The starting design is a 75-residue helical minibinder against a DUF982 domain-containing protein from Hyphomicrobiales.

Target: MDYLHFFSPVRISRGQGHPVEEVDNVAEAMVFLRKWPTGRRGPVYQCALNCCAAALSGQMSAEEARKAFTGFARITRLLDDDMALPVAGENRADIYALRR

Starting design: MKKPIELIREFLSELRKASEEDREDYREFFKLLKRILARSSYGDPEEYRELIRVFYEVDEAIEELDEKEKKRKSQ

Co-folded model of the target and the binder:
């Protein structure tokens, strides 16, 4: 049975005055998205929401939903810098190449 | 939920407004978006054909923006 856990948590930084949050399954991603401001619910938000809903209904894997949620977080500048940076031994250049 | 075509057109509008720095994040997201929307439209041939046409529109828009940047930098 697929519990819908992410292979690794998505780390969210909402900025000033907020601790880093870890989102490590589809249900938590849905909670985050449902709290997102209505005036900022553009197409990237809607894609992420649709993917998480599809994963909950068994139409998509938890990892596909994680990728969509991560993309939403990246475009809206919510990803924590520690998540975007390589941990020891990872290739930082690939991260910068993707951004460019 | 919005229709796939409507989502892509709004996405293109945001892409055109994005800074050059942000554009690569949008390009990477569009690769994922194409796979997701193509899968969801599989059972409707007319919708699928229209979706593929709009995918080309976005790919062409991205290429156009990249070419403008290359020309501006080479002048």

Structures and binding changes throughout are a computational model's predictions, not observations.

Binder helix 2 supplies most of the interface. Its Y26, F29, L32, L33 and I36 cover a largely nonpolar target surface that includes V44, C47, C51, M60, A68, G71 and I75. At one end, binder D22 and D25 form salt bridges with target R77; at the other, binder R39 pairs with target E64. On helix 1, L7, E10, F11 and E14 gather around target P43.

## Variant 1: E14R, L32A, L33I

When E14R, L32A and L33I are introduced into the starting design, predicted binding is greatly weakened, and the variant cannot be placed reliably. Binder E14 originally touches target P43, L32 lies against target K67 and A68, and L33 meets target C47. Shrinking L32 plausibly removes useful nonpolar surface, but none of the changes is isolated here.

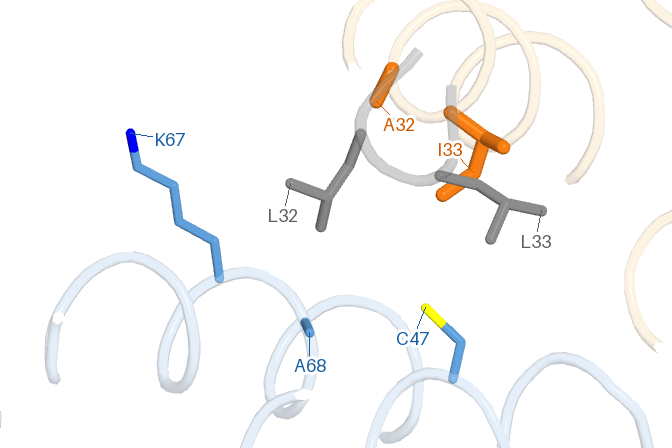
L32A and L33I laid onto the starting pose near target C47, K67 and A68, with old side chains gray, new ones orange and target residues blue. Dashes in these pictures mark polar contacts in a single prediction; the discussion ignores those that don't recur across predictions.

## Variant 2: Y26M, F29W, L32D

Swap in Y26M, F29W and L32D and the design is predicted to end up a much weaker binder, with no dependable pose. Binder Y26 originally covers target I75, while F29 spans target V44, C47, A68, G71 and I75. Tryptophan may crowd that patch, and aspartate puts a charge where L32 meets target A68. Any of the changes could contribute.

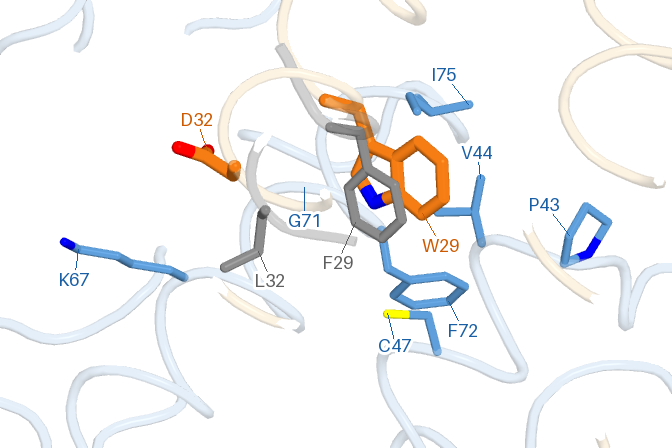
F29W and L32D among target V44, C47, K67, G71 and I75.

## Variant 3: F55V

Following F55V, the modelled complex shows impaired binding. Neither side chain at this helix 3 position keeps contact with the target. Elsewhere, binder D25 loses its salt bridge to target R77, while binder R35 gains one to target E64. The smaller valine may support the binder's own fold less well.

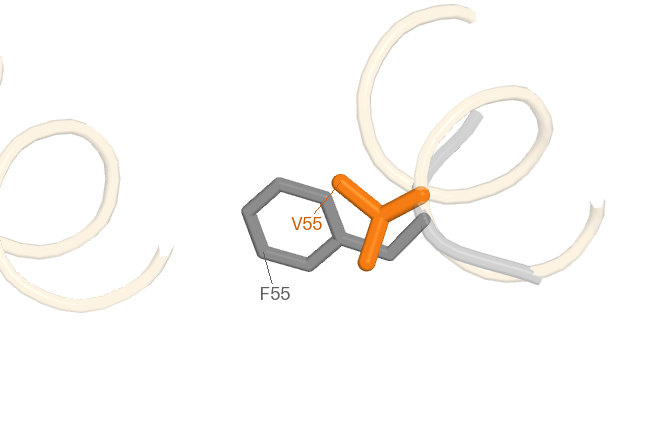
F55V, with no target residue close enough to draw.

## Variant 4: F29L

The F29L variant is predicted to bind more avidly than the starting design, and becomes the running best. Leucine keeps the contacts with target V44, C47, A68 and G71 but gives up I75, and the pose shifts. Binder D22 now reaches target I75, E21 pairs with target R77, and D25 trades its salt bridge from target R77 to R74. Binder K2 and F11 lose touch with target Q46 and V44, respectively.

The target's small alanine and glycine suggest a shallow surface, where leucine may let the helix settle better than an aromatic ring does.

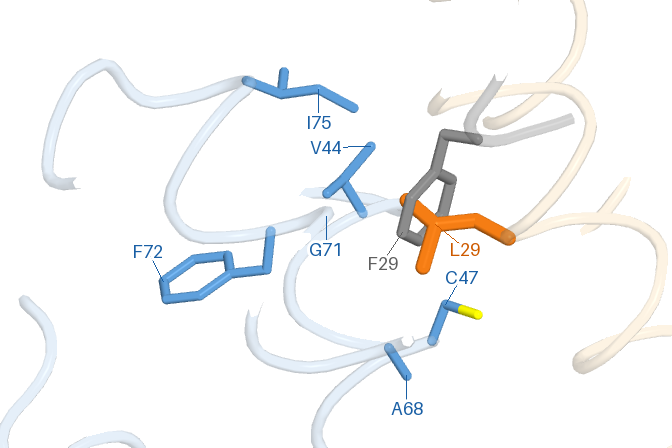
F29L with target V44, C47, A68, G71 and I75.

## Variant 5: Y26D

For Y26D, the computed verdict is a severely impaired binder, whose position on the target is uncertain. In the running best, the tyrosine lies against target V44 and I75. Aspartate is short and charged, so it probably leaves these nonpolar residues uncovered and is costly to bury beside them.

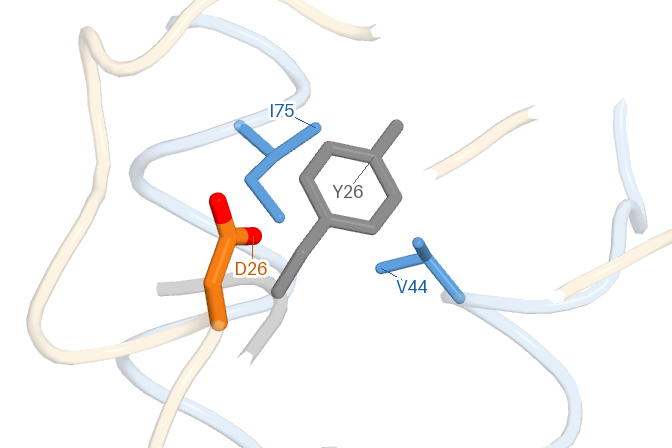
Y26D laid onto the earlier pose, beside target V44 and I75.

## Variant 6: E21Q

When E21Q is introduced into the running best, predicted binding is essentially unchanged. The salt bridge to target R77 dwindles to a glancing contact, and binder D25 gains contact with target G71. The bridge appears dispensable, perhaps because binder D22 also pairs with that arginine. The change is not kept.

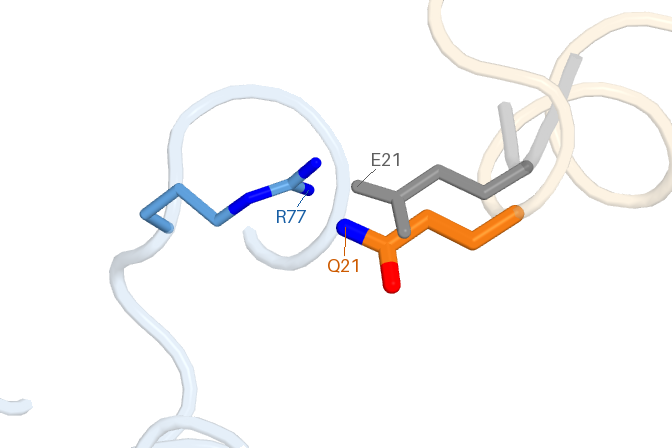
E21Q beside target R77.

## Variant 7: Y26A

Swap in Y26A and the result is a far weaker binder in the model. Alanine loses target V44 and only grazes I75, and binder E21 loses its salt bridge to target R77. Since alanine adds no charge, the missing bulk of the tyrosine seems enough to account for the drop, and likely matters in Y26D too.

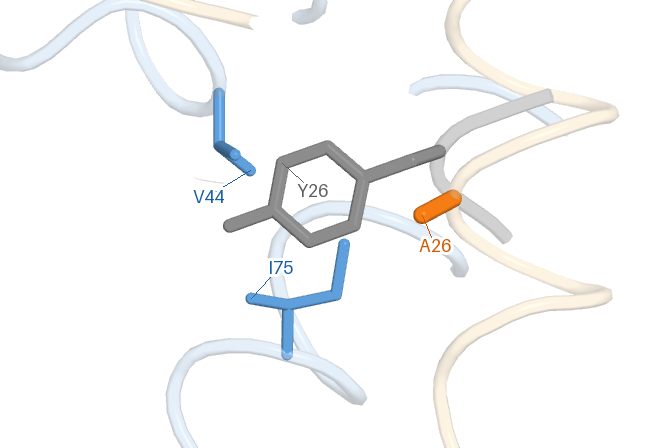
Y26A with target V44 and I75.

## Variant 8: I36L, Y42F, I62L

Following I36L, Y42F and I62L, the complex shows improved predicted binding, and all three changes join F29L in the running best. Binder L36 meets the same target residues as the isoleucine: N50, C51 and M60. Binder positions 42 and 62 have no lasting target contact before or after. Leucine favors helices more than isoleucine does and may fit more comfortably, but the contacts do not explain the gain or single out a change.

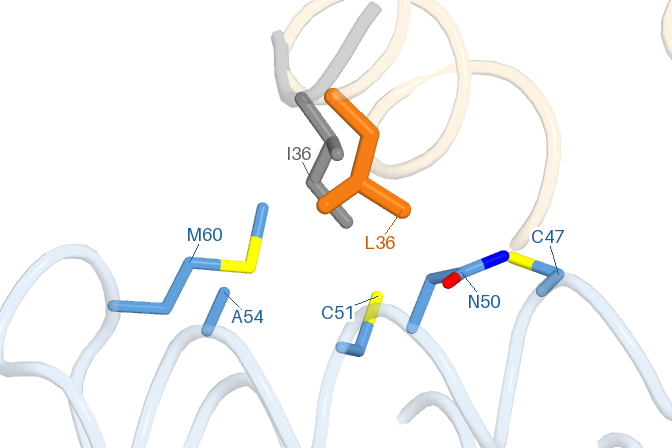
I36L among target C47, N50, C51, A54 and M60.

## Variant 9: F11N

The F11N variant is expected to bind much less avidly than the running best. Asparagine still touches target P43 and adds a hydrogen bond to its backbone, but binder L7 loses that proline. Binder M1 picks up target L49 and A53, and the K2 backbone hydrogen-bonds to target N50. These additions apparently cannot replace a large nonpolar ring, which may both cover the proline and position helix 1.

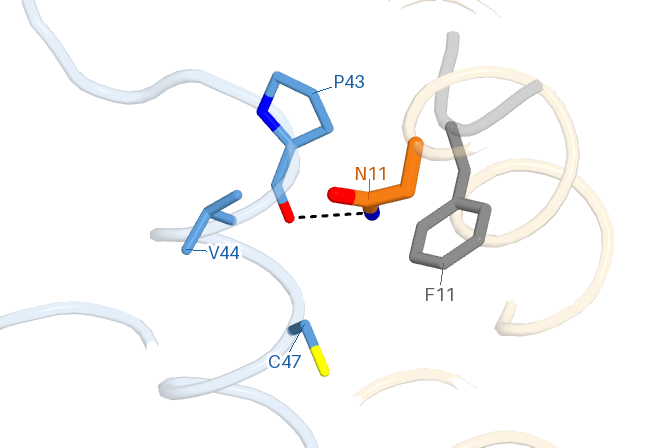
F11N near target P43, V44 and C47.

## Variant 10: V58I

The predicted verdict on V58I is an impaired binder. This helix 3 position stays clear of the target with either residue, yet binder L33 loses target C47 while D25 gains target G71. The extra methyl group may nudge the binder's helices, though the contacts offer no direct explanation.

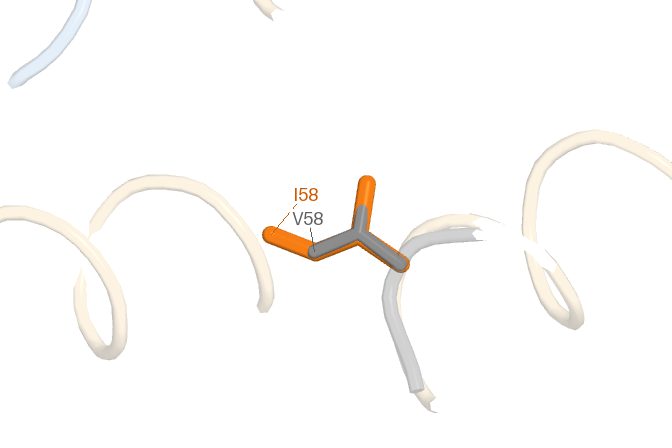
V58I, with the old binder laid onto the new pose and no target residue close enough to draw.

## Variant 11: S19P, E50Q, D59E

When S19P, E50Q and D59E enter the running best, modelled binding stays about the same. Binder loop position 19 only brushes target R77 as serine or proline, and binder positions 50 and 59 remain off the interface. Binder D25 gains target G71 and L32 loses target K67. These peripheral changes seem tolerated, and none is carried forward.

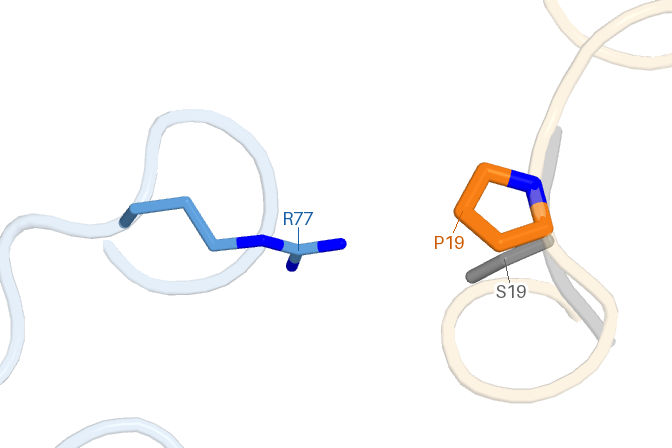
S19P near target R77, with the old binder laid onto the new pose.

## Variant 12: E10D, R35K, R39I

Swap in E10D, R35K and R39I and a weaker binder is predicted. Binder D10 still touches target P43, and K35 retains the contact with target M60 and the salt bridge to E64. Binder I39 rests against target Q59 but cannot make the arginine's hydrogen bond to its backbone. That is the most visible loss, although the changes cannot be separated.

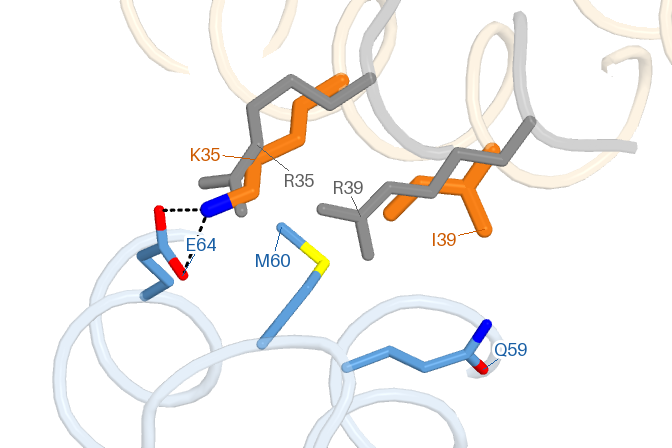
R35K and R39I with target Q59, M60 and E64.

## Variant 13: E21S, D22E, L33A

Following E21S, D22E and L33A, computed binding is heavily impaired. Binder positions 21 and 22 both lose their salt bridges to target R77, and E22 only skims target I75. Binder A33 still touches target C47, with less side chain to offer. Smaller contacts shift too: binder F11 gains target C47, for example, and L32 loses target K67.

Since E21Q is tolerated, leaving the arginine without any partner, or hollowing out position 33, is a likelier cause than losing E21 alone.

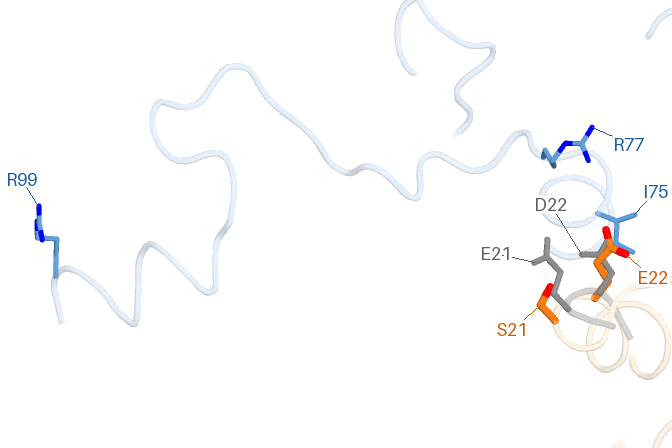
D22E and E21S near target I75, R77 and R99.

## Variant 14: E21L, L33M, R35E

The variant with E21L, L33M and R35E is predicted to bind about as well as the running best, and is not kept. Binder L21 gives up target R77 and grazes target I95, while M33 preserves the contact with target C47. Binder E35 turns a salt bridge with target E64 into a close approach of like charges. This would normally be unfavorable, so either the pairing contributes little or the other changes offset it.

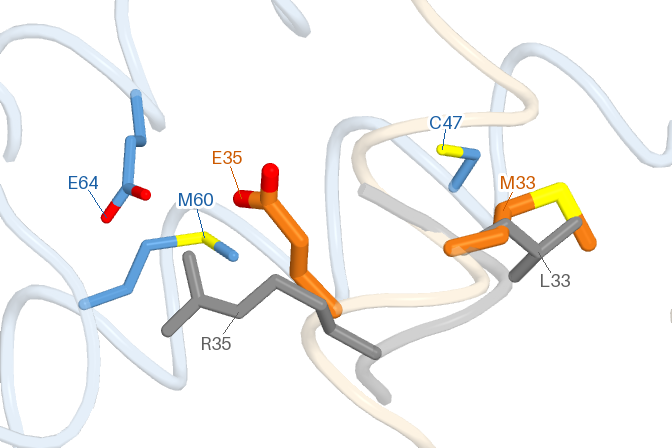
R35E and L33M with target C47, M60 and E64, the old binder laid onto the new pose.

## Variant 15: D22W, D25E, R35L

For D22W, D25E and R35L, the modelled verdict is an impaired binder. Binder W22 lies across target R74, I75 and R77 but forfeits the salt bridge to R77, while E25 keeps the bridge to target R74. Binder L35 holds on to target M60 without pairing with E64, and L36 loses target M60. Because variant 14 tolerates losing the bridge from position 35, suspicion leans toward position 22, without proof.

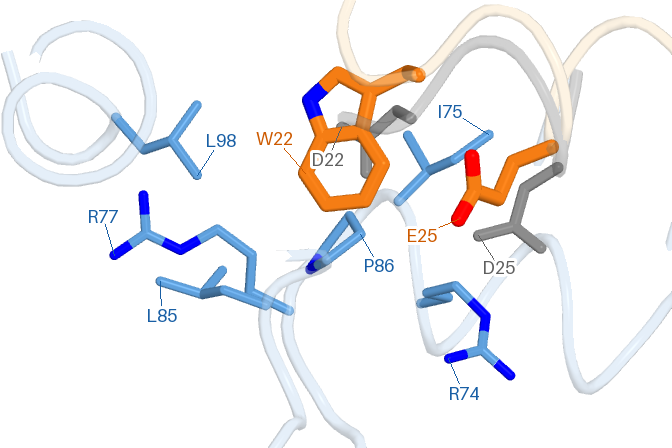
D22W and D25E near target R74, I75 and R77, with the old binder laid onto the new pose.

## Variant 16: L33I

When L33I alone is introduced, predicted binding is essentially unchanged, and the running best stands. Isoleucine touches target C47 just as leucine does. Binder F11 gains that cysteine as L29 loses it, L36 trades target M60 for A54, and D25 gains target G71. This tolerance points toward E14R or L32A as the trouble in variant 1, though the background design differs.

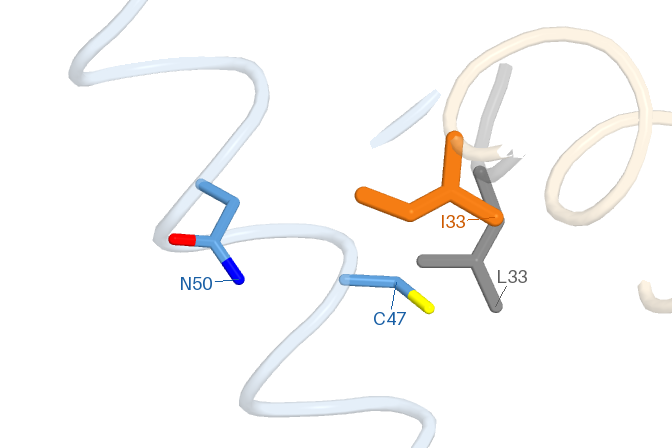
L33I beside target C47 and N50.

## The resulting design

The best design overall is variant 8, carrying F29L, I36L, Y42F and I62L. It is predicted to bind far better than the starting design, with a confidently modelled interface.

Final design: MKKPIELIREFLSELRKASEEDREDYRELFKLLKRLLARSSFGDPEEYRELIRVFYEVDEALEELDEKEKKRKSQ

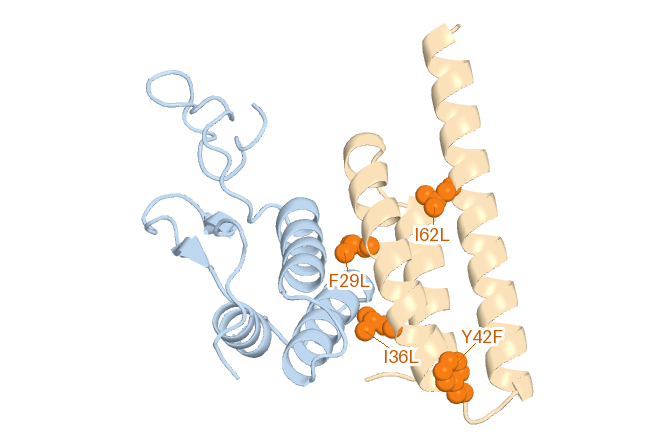
The whole final complex, with the target pale blue, the binder pale orange and the side chains that differ from the start as orange spheres.

## What the target wants

The predictions favor a nonpolar face on binder helix 2: a bulky tyrosine at 26 over target V44 and I75, and leucine rather than phenylalanine at 29 against target C47, A68 and G71. Leucines at 32 and 36 extend this face toward target C51 and M60, though neither is tested alone. Position 33 accepts leucine, isoleucine or, in combination, methionine. On helix 1, phenylalanine at 11 is favored over target P43.

At the edges, the favored design has binder D22 and D25 facing target R77 and R74, and binder R39 reaching the backbone of target Q59. The evidence for these comes from combined changes or the modelled pose, while the salt bridges from binder 21 and 35 look more expendable.

The predictions argue against small or polar replacements at binder 11 and 26, and more tentatively against shrinking 32 or 33 or leaving target R77 unpaired. They also favor keeping binder F55 and V58, which matter even without touching the target.